The target was CoA pyrophosphatase from Gammaproteobacteria.

Target sequence: MKRQHIIQSLEPLTGISDWTHNERDDGLTNAAVLIPLVKRNEWHILLTKRTDHLHHHPGQVSFPGGRADAIDVSPLNTALRETTEEIGIDKHLIELVGVIEPYLTVTDFCVVPIVGFVDSNFELKIDEFEVAEVFEVPLSTVLNMAEYKRKEIFWKGKNRLYWELMYNGYQIWGATAAMLYAFAERLTNMKN

Starting nanobody, numbered sequentially along the chain: EVQLVESGGGLVQPGGSLRLSCAASGFVSGIDIMAWYRQAPGKGRELVAGIYNDDSTKYADSVKGRFTISRDNAKNTLYLQMNSLRPEDTAVYYCAARVTDYWAGVHNSQWGQGTLVTVSS

Predicted complex (target, then binder):
């Protein structure tokens, strides 16, 4: 898949509003993540696995990113700052190219997913207290819509449906799988 | 939401000691881990020491044997005892708290405003 096809499937960055500096009217918490594409033999997406010191639950798989900080002007700043802090990739190695629709989590986050191309010569400096490892998923795996399984869990008084994508022993689920699914839908719906 | 207020920074000579404090308030029951990070001029924030809910700890190699992280759960306060201070320890020190959210897939870390530690002759 070519760079231009990926870019054309996205919303332009020029439409992104700055953060309103602290509060939303709707009680949601502002967050942003980077969907980081690295060119290998094909495109790959970088993901993190969080530390799980208690060893009773597999570490959560997530994009680099997190909660907006008071110093962030926009979702772009949040995504870049969190990426550098968590996995040490310098901002100058990241080309932000677009955005997809915000994802509303069941835990009251509004997550803005920012898409960026990462220079293949990046170096990692992982925050080993919060991040156990970084791994890559081929874009061909992400685009294989049949591999996403619909699962159900009882959580906070409700049965909740969520997507799961298994890759190479990693469990990608919940909000991360949902955002991958939304990204994949854009790329595959635009292939005509 | 969690609020974090650091204190205890200051000017100290090489070889000296300081104790940093971080008072946590608000939704403290959701905190999964707490840590001290530091940021020297022109550099990114880096881990200094962290403590998990089971009281196990992690230290940056550069501070092992000199710094000790601890907490008082009754006061919701995190501490960093810094001994044998060196000029390279000069930085703004930040308290951080992570709230666990395995469902959301979002890194939910909250930060204090920082306290300056200067180590010089």
């Amino acid at each position: 898949m070519k760079r231009q096809h990926i870019i054309q499937s996205l919303e332009p960055l020029t439409g992104i509003s700055d953060w309103t500096h602290n509060e939303r009217d709707d009680g949601l918490t502002n967050a942003a993540v980077l969907i980081p594409l690295v060119k290998r033999n094909e495109w790959h997406i970088l993901l993190t696995k969080r530390t799980d010191h208690l060893h009773h639950h597999p570490g959560q798989v997530s994009f680099p990113g997190g909660r907006a900080d008071a110093i962030d002007v926009s979702p772009l700043n949040t995504a870049l700052r969190e990426t550098t802090e968590e996995i040490g990739i310098d901002k100058h190695l990241i080309e932000l190219v677009g955005v997809i629709e915000p994802y509303l989590t069941v835990t009251d986050f509004c997550v803005v997913p920012i898409v960026g191309f990462v220079d293949s010569n990046f170096e990692l400096k992982i925050d080993e207290f919060e991040v156990a490892e970084v791994f890559e998923v081929p874009l061909s795996t992400v685009l294989n819509m049949a591999e996403y399984k619909r699962k159900e869990i009882f959580w906070k008084g409700k049965n909740r449906l969520y997507w799961e994508l298994m890759y190479n022993g990693y469990q990608i689920w919940g909000a991360t799988a949902a955002m991958l699914y939304a990204f994949a839908e854009r790329l595959t719906n635009m292939k005509n | 939401e969690v609020q974090l207020v650091e204190s205890g920074g200051g000017l100290v000579q090489p070889g000296g000691s300081l104790r940093l404090s971080c008072a946590a308030s608000g939704f403290v029951s959701g905190i999964d881990i707490m840590a001290w990070y530091r940021q020297a001029p022109g550099k990114g924030r880096e881990l200094v020491a962290g403590i998990y809910n089971d009281d196990s700890t992690k230290y940056a190699d550069s501070v092992k044997g000199r710094f000790t992280i601890s907490r008082d759960n009754a006061k919701n306060t995190l501490y960093l005892q810094m001994n044998s201070l060196r000029p390279e320890d000069t930085a703004v020190y930040y308290c951080a708290a992570r709230v666990t959210d395995y469902w959301a897939g979002v890194h939910n870390s909250q930060w204090g405003q920082g306290t300056l530690v200067t180590v010089s002759s």

All structures and binding effects described here were inferred by computation, and none was measured.

The first step, W103L, replaced a CDR3 tryptophan that lay against the target's Val106, Thr107, Ile153, Arg160, Tyr162 and Trp173. With W103L, the binder was predicted to bind less tightly, and the starting design remained the running best. The variant could not be placed reliably on the target, but leucine may have been too small for a surface suited to a broad aromatic ring.

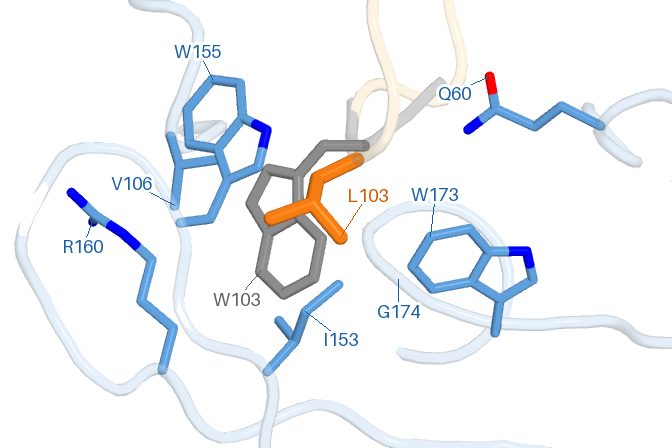
W103L, with the old side chain in gray, the new one in orange, and target residues including Val106, Ile153 and Trp173 in blue. Only one of the repeated predictions is pictured each time, with dashes for its possible hydrogen bonds; the description keeps to bonds found in a majority of the models.

The next step paired I33F with D101E. In CDR1, Ile33 rested on target Phe129, while Asp101 in CDR3 hydrogen-bonded to target Thr107. I'd call the pair a loser for predicted binding, and neither edit was kept. No dependable model of the complex emerged, and the effects of the two larger side chains could not be separated.

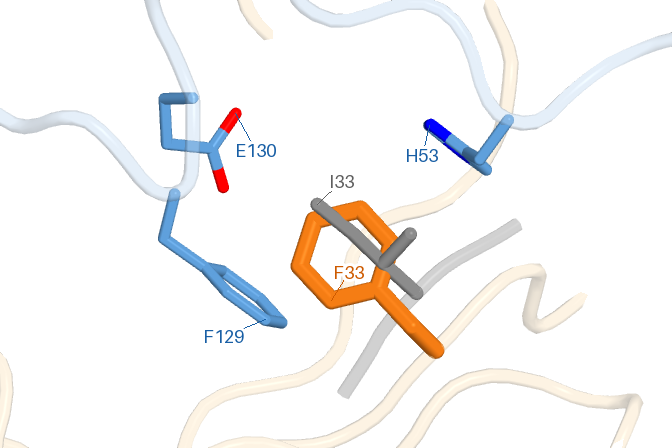
I33F, shown with target His53, Phe129 and Glu130.

I33G instead removed the side chain that met target Phe129. Relative to the running best, it made the nanobody a far better predicted binder and was carried forward. Gly33 only grazed Phe129, but the binder's Tyr52 and Arg98 gained hydrogen bonds to target Thr51, and Arg98 gained another to the Phe129 backbone. Removing bulk probably let these neighbors settle against the target, outweighing a lost salt bridge between binder Lys58 and target Glu128.

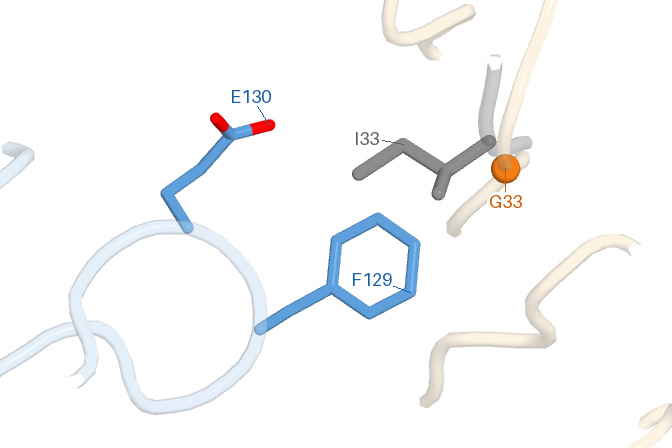
I33G, shown with target Phe129 and Glu130.

S109R changed a CDR3 serine that hydrogen-bonded to target Glu130. With this edit, the binder was expected to bind more tightly, and it became the running best. Arg109 lay against Glu130 and formed salt bridges with the target's Glu82, Glu85, Glu86 and Asp127. A long, positive side chain apparently suited this acidic cluster, despite the like charge of target Arg81 nearby.

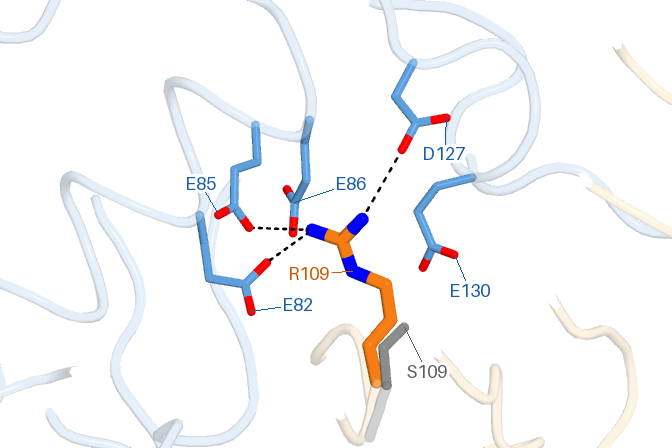
S109R, shown with target Glu82, Glu85, Glu86, Asp127 and Glu130.

In CDR2, Y52V replaced a tyrosine that touched target His53 and Phe129 and hydrogen-bonded to Thr51 and the Phe129 backbone. On the prediction, I'd call Y52V a loser for binding, and tyrosine stayed. Valine still touched His53 and Phe129 but made neither hydrogen bond, and binder Arg98 also lost a bond to Thr51. Packing alone seemed an inadequate substitute for this polar network.

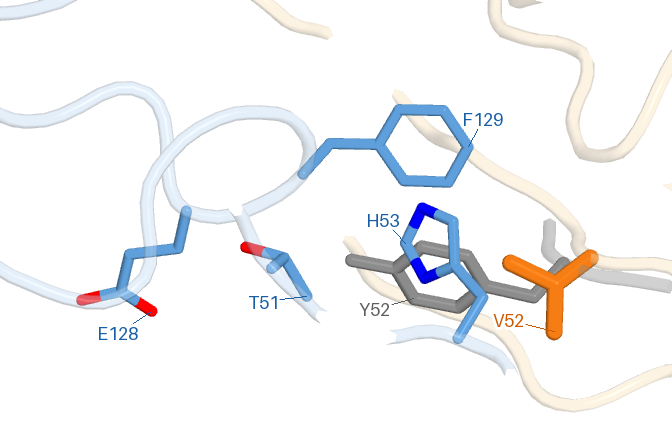
Y52V, shown with target Thr51, His53 and Phe129.

V99L and G105S came together in CDR3. Val99 made a backbone hydrogen bond to target Arg50, while Gly105 lightly brushed the target's Gln60, Ser62, Phe63, Ala175 and Thr176. Relative to the running best, the pair gave a better computed binder, and both edits were kept. Leu99 preserved the backbone bond, while Ser105 touched target Thr105 and hydrogen-bonded to target Thr107, which lost its bond to binder Asp101. The binder's Trp103 also gained a backbone bond to target Ala175. The new contacts suggested a better-seated loop, although neither edit could be credited alone.

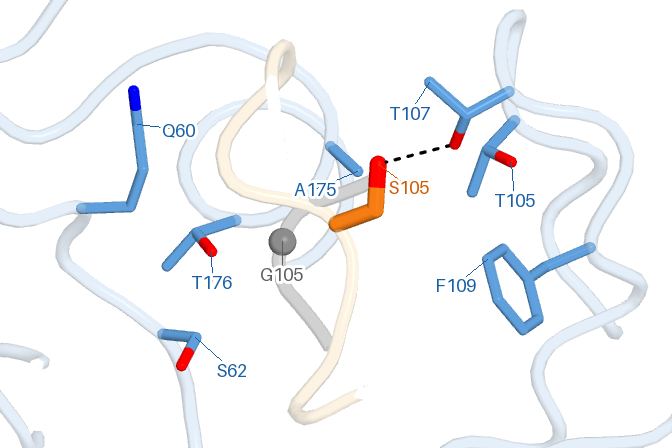
G105S, shown with target residues including Gln60, Thr105, Thr107 and Ala175.

Y102P altered a CDR3 tyrosine that had only glancing contact with target Gln60 and Trp173. With Y102P, the binder was predicted to bind about as tightly, and the running best stood. Proline rested against target Thr107, while binder Asp101 lost contact with Gln60. The tyrosine ring probably contributed little.

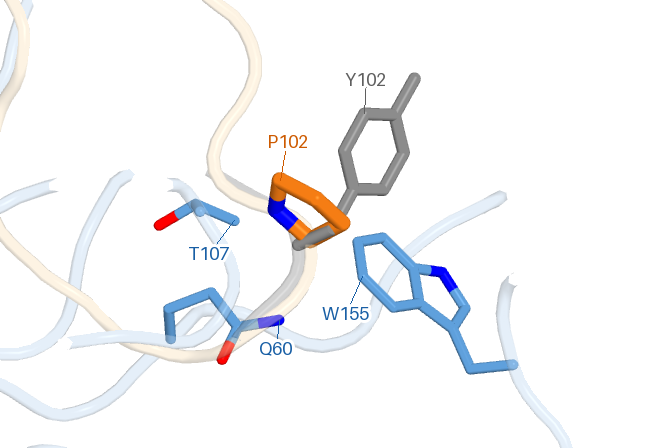
Y102P, shown with target Gln60, Thr107 and Trp155.

D32G removed a CDR1 aspartate that scarcely reached target Arg50. I'd call it a loser for modelled binding, and it was set aside. Glycine made no lasting target contact. The binder's Arg98 and Leu99 lost their contacts with Arg50, and Arg98 also lost its salt bridge to target Glu130. Aspartate may have served indirectly, organizing these neighbors or offsetting the positive charge of the arginines.

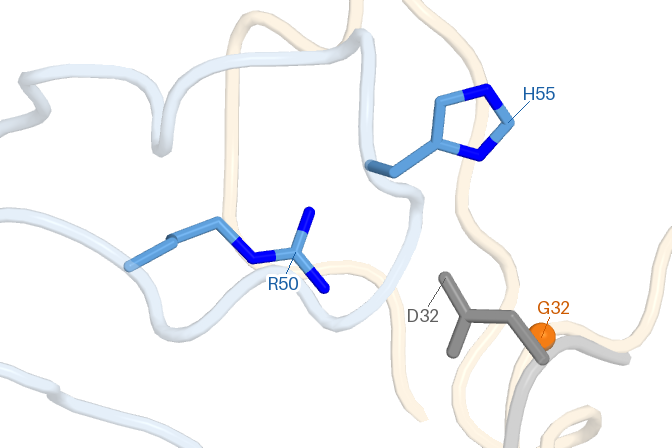
D32G, shown with target Arg50 and His55.

R109L replaced the arginine that paired with target Glu82, Glu85, Glu86 and Asp127. Relative to the running best, it made a poorer predicted binder, so arginine stayed. Leucine kept the contact with target Glu130 but none of the salt bridges. Since serine had also ranked below arginine, positive charge was the likely advantage here.

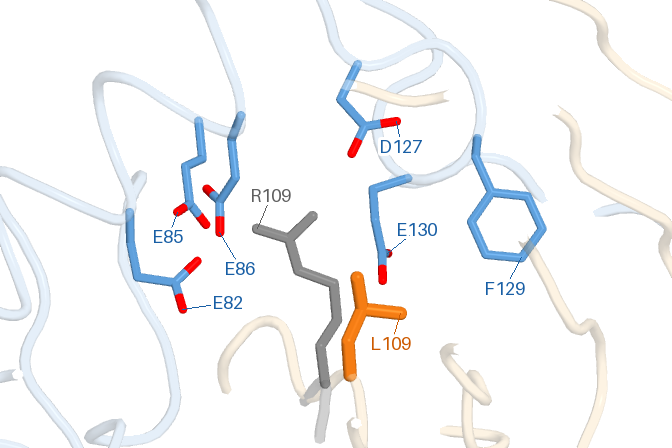
R109L, shown with target Glu82, Glu85, Glu86, Asp127 and Glu130.

W103F returned to the CDR3 tryptophan, whose target contacts now included Trp155 and Gly174 as well. With W103F, the modelled binder appeared to bind about as tightly, and tryptophan was retained. Phenylalanine covered less surface but still met the target's Val106, Ile153, Trp155 and Trp173 and kept the backbone bond to Ala175. An aromatic ring seemed sufficient where leucine had fallen short, though leucine had been tested in the starting design.

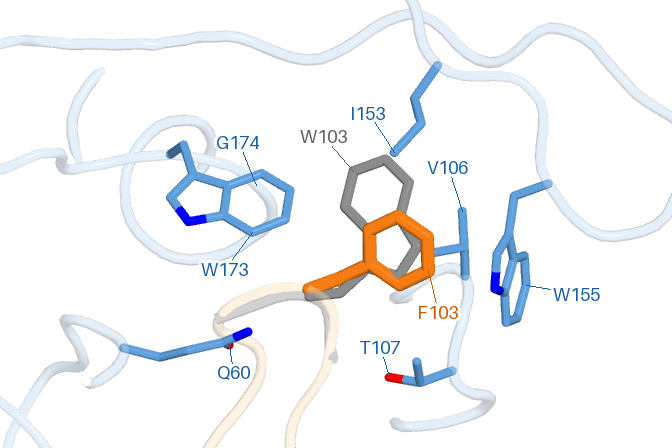
W103F, shown with target Val106, Ile153, Trp155 and Trp173.

Y52S put a small polar residue in place of the tyrosine spanning target Thr51, His53 and Phe129. I'd call this edit a loser for computed binding, and it was dropped. Serine hardly reached His53 or Phe129, and binder Arg98 lost its hydrogen bonds to Thr51. Taken with valine, this suggested that the position needed both tyrosine's reach and its hydroxyl.

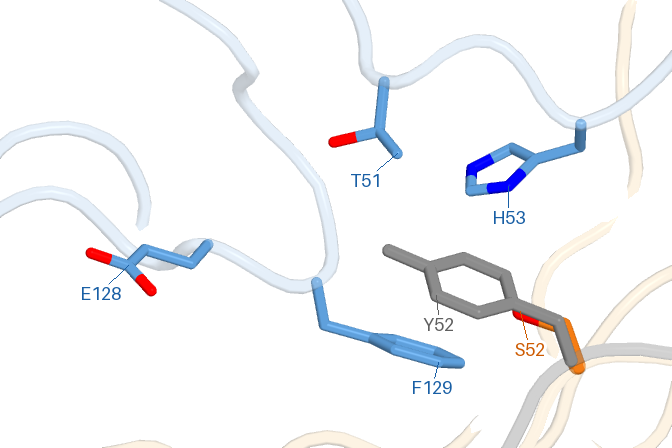
Y52S, shown with target Thr51, His53 and Phe129.

Y52M and R98D changed that same tyrosine along with a CDR3 arginine. Arg98 lay against target Arg50 and Phe129, hydrogen-bonded to Thr51 and the Phe129 backbone, and formed a salt bridge with Glu130. Relative to the running best, the pair made a far poorer predicted binder and was not kept. Met52 touched target Thr51, His53 and Phe129 without hydrogen bonds, while Asp98 only skimmed the latter two. Dismantling the polar network probably explained the loss, but each edit's share was unknown.

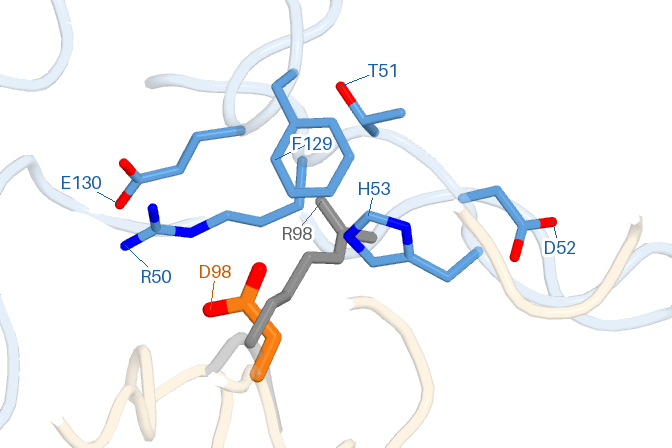
R98D, shown with target Arg50, Thr51, His53, Phe129 and Glu130.

G50V added a side chain to a CDR2 glycine in faint contact with target Phe129. With G50V, the binder was predicted to bind far less tightly, and glycine stayed. Val50 and binder Tyr37 now pressed on Phe129, but binder Tyr52 lost its hydrogen bonds, and binder Glu46 lost a salt bridge to target Lys125. The extra bulk likely wedged the surfaces out of alignment.

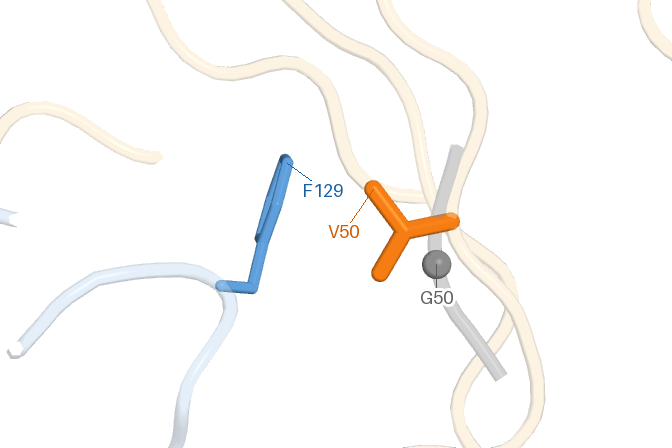
G50V, shown with target Phe129.

A35V enlarged a CDR1 alanine that already sat against target Phe129. I'd call A35V a loser for predicted binding, and alanine was retained. Valine touched the same residue, while binder Ala104 lost a backbone hydrogen bond to target Gln60. Crowding was plausible, but the contacts did not clearly explain the result.

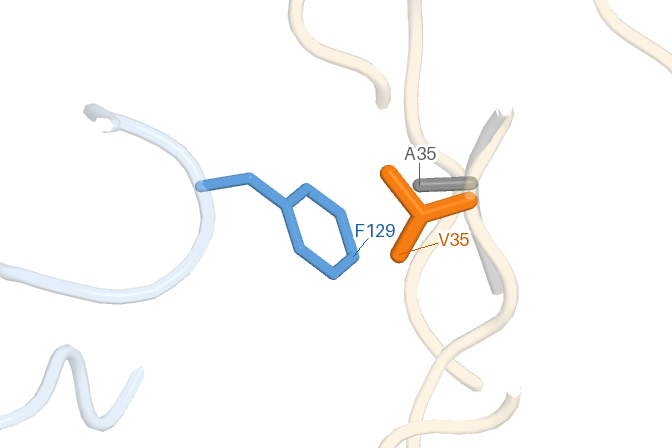
A35V, shown with target Phe129.

Q110D replaced a CDR3 glutamine that lay along target Arg67 and hydrogen-bonded to it. Relative to the running best, it made a poorer computed binder and was not adopted. Asp110 formed a salt bridge with Arg67, but binder Arg98 lost its bridge to target Glu130, and binder Trp103 lost its backbone bond to target Ala175. The shorter side chain may have won its charge pair at the expense of the loop's overall fit.

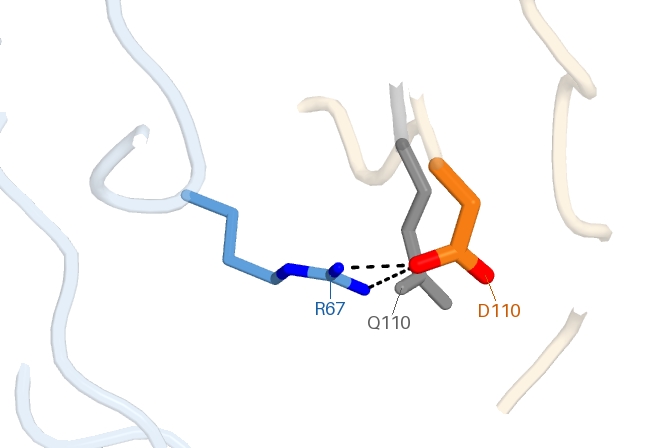
Q110D, shown with target Arg67.

The best design in the series carried I33G, V99L, G105S and S109R. It had a confidently modelled interface and ranked far above the start in predicted binding.

Its sequence: EVQLVESGGGLVQPGGSLRLSCAASGFVSGIDGMAWYRQAPGKGRELVAGIYNDDSTKYADSVKGRFTISRDNAKNTLYLQMNSLRPEDTAVYYCAARLTDYWASVHNRQWGQGTLVTVSS

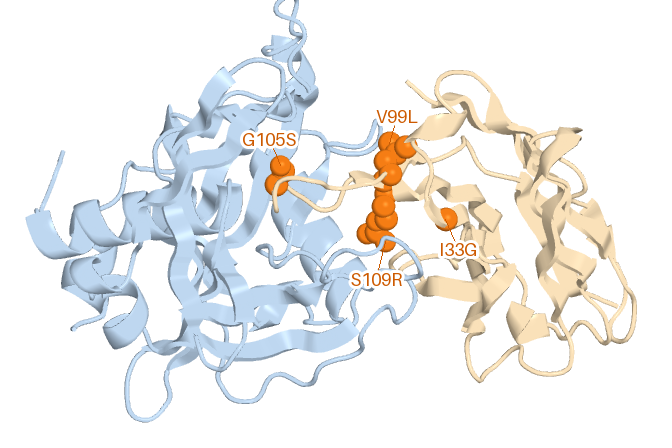
The whole final complex, with the target in pale blue, the binder in pale orange, and side chains that differ from the start as orange spheres.

Overall, the predictions favored small binder residues around target Phe129, namely Gly33, Ala35 and Gly50, with Tyr52 and Arg98 supplying hydrogen bonds to target Thr51 and the Phe129 backbone. In CDR3, they favored an aromatic ring at 103 against the target's hydrophobic patch, arginine at 109 facing its acidic cluster, glutamine at 110 beside its Arg67, and Leu99 with Ser105 as a pair. Position 102 tolerated proline. The binder's Val106 and His107 also made extensive contacts but were never varied.

The predictions disfavored adding bulk around target Phe129, stripping the polar network beside it, and removing binder Asp32 despite its slight contact. A new local contact, even a salt bridge, did not by itself improve predicted binding, and had to be weighed against the bonds lost elsewhere.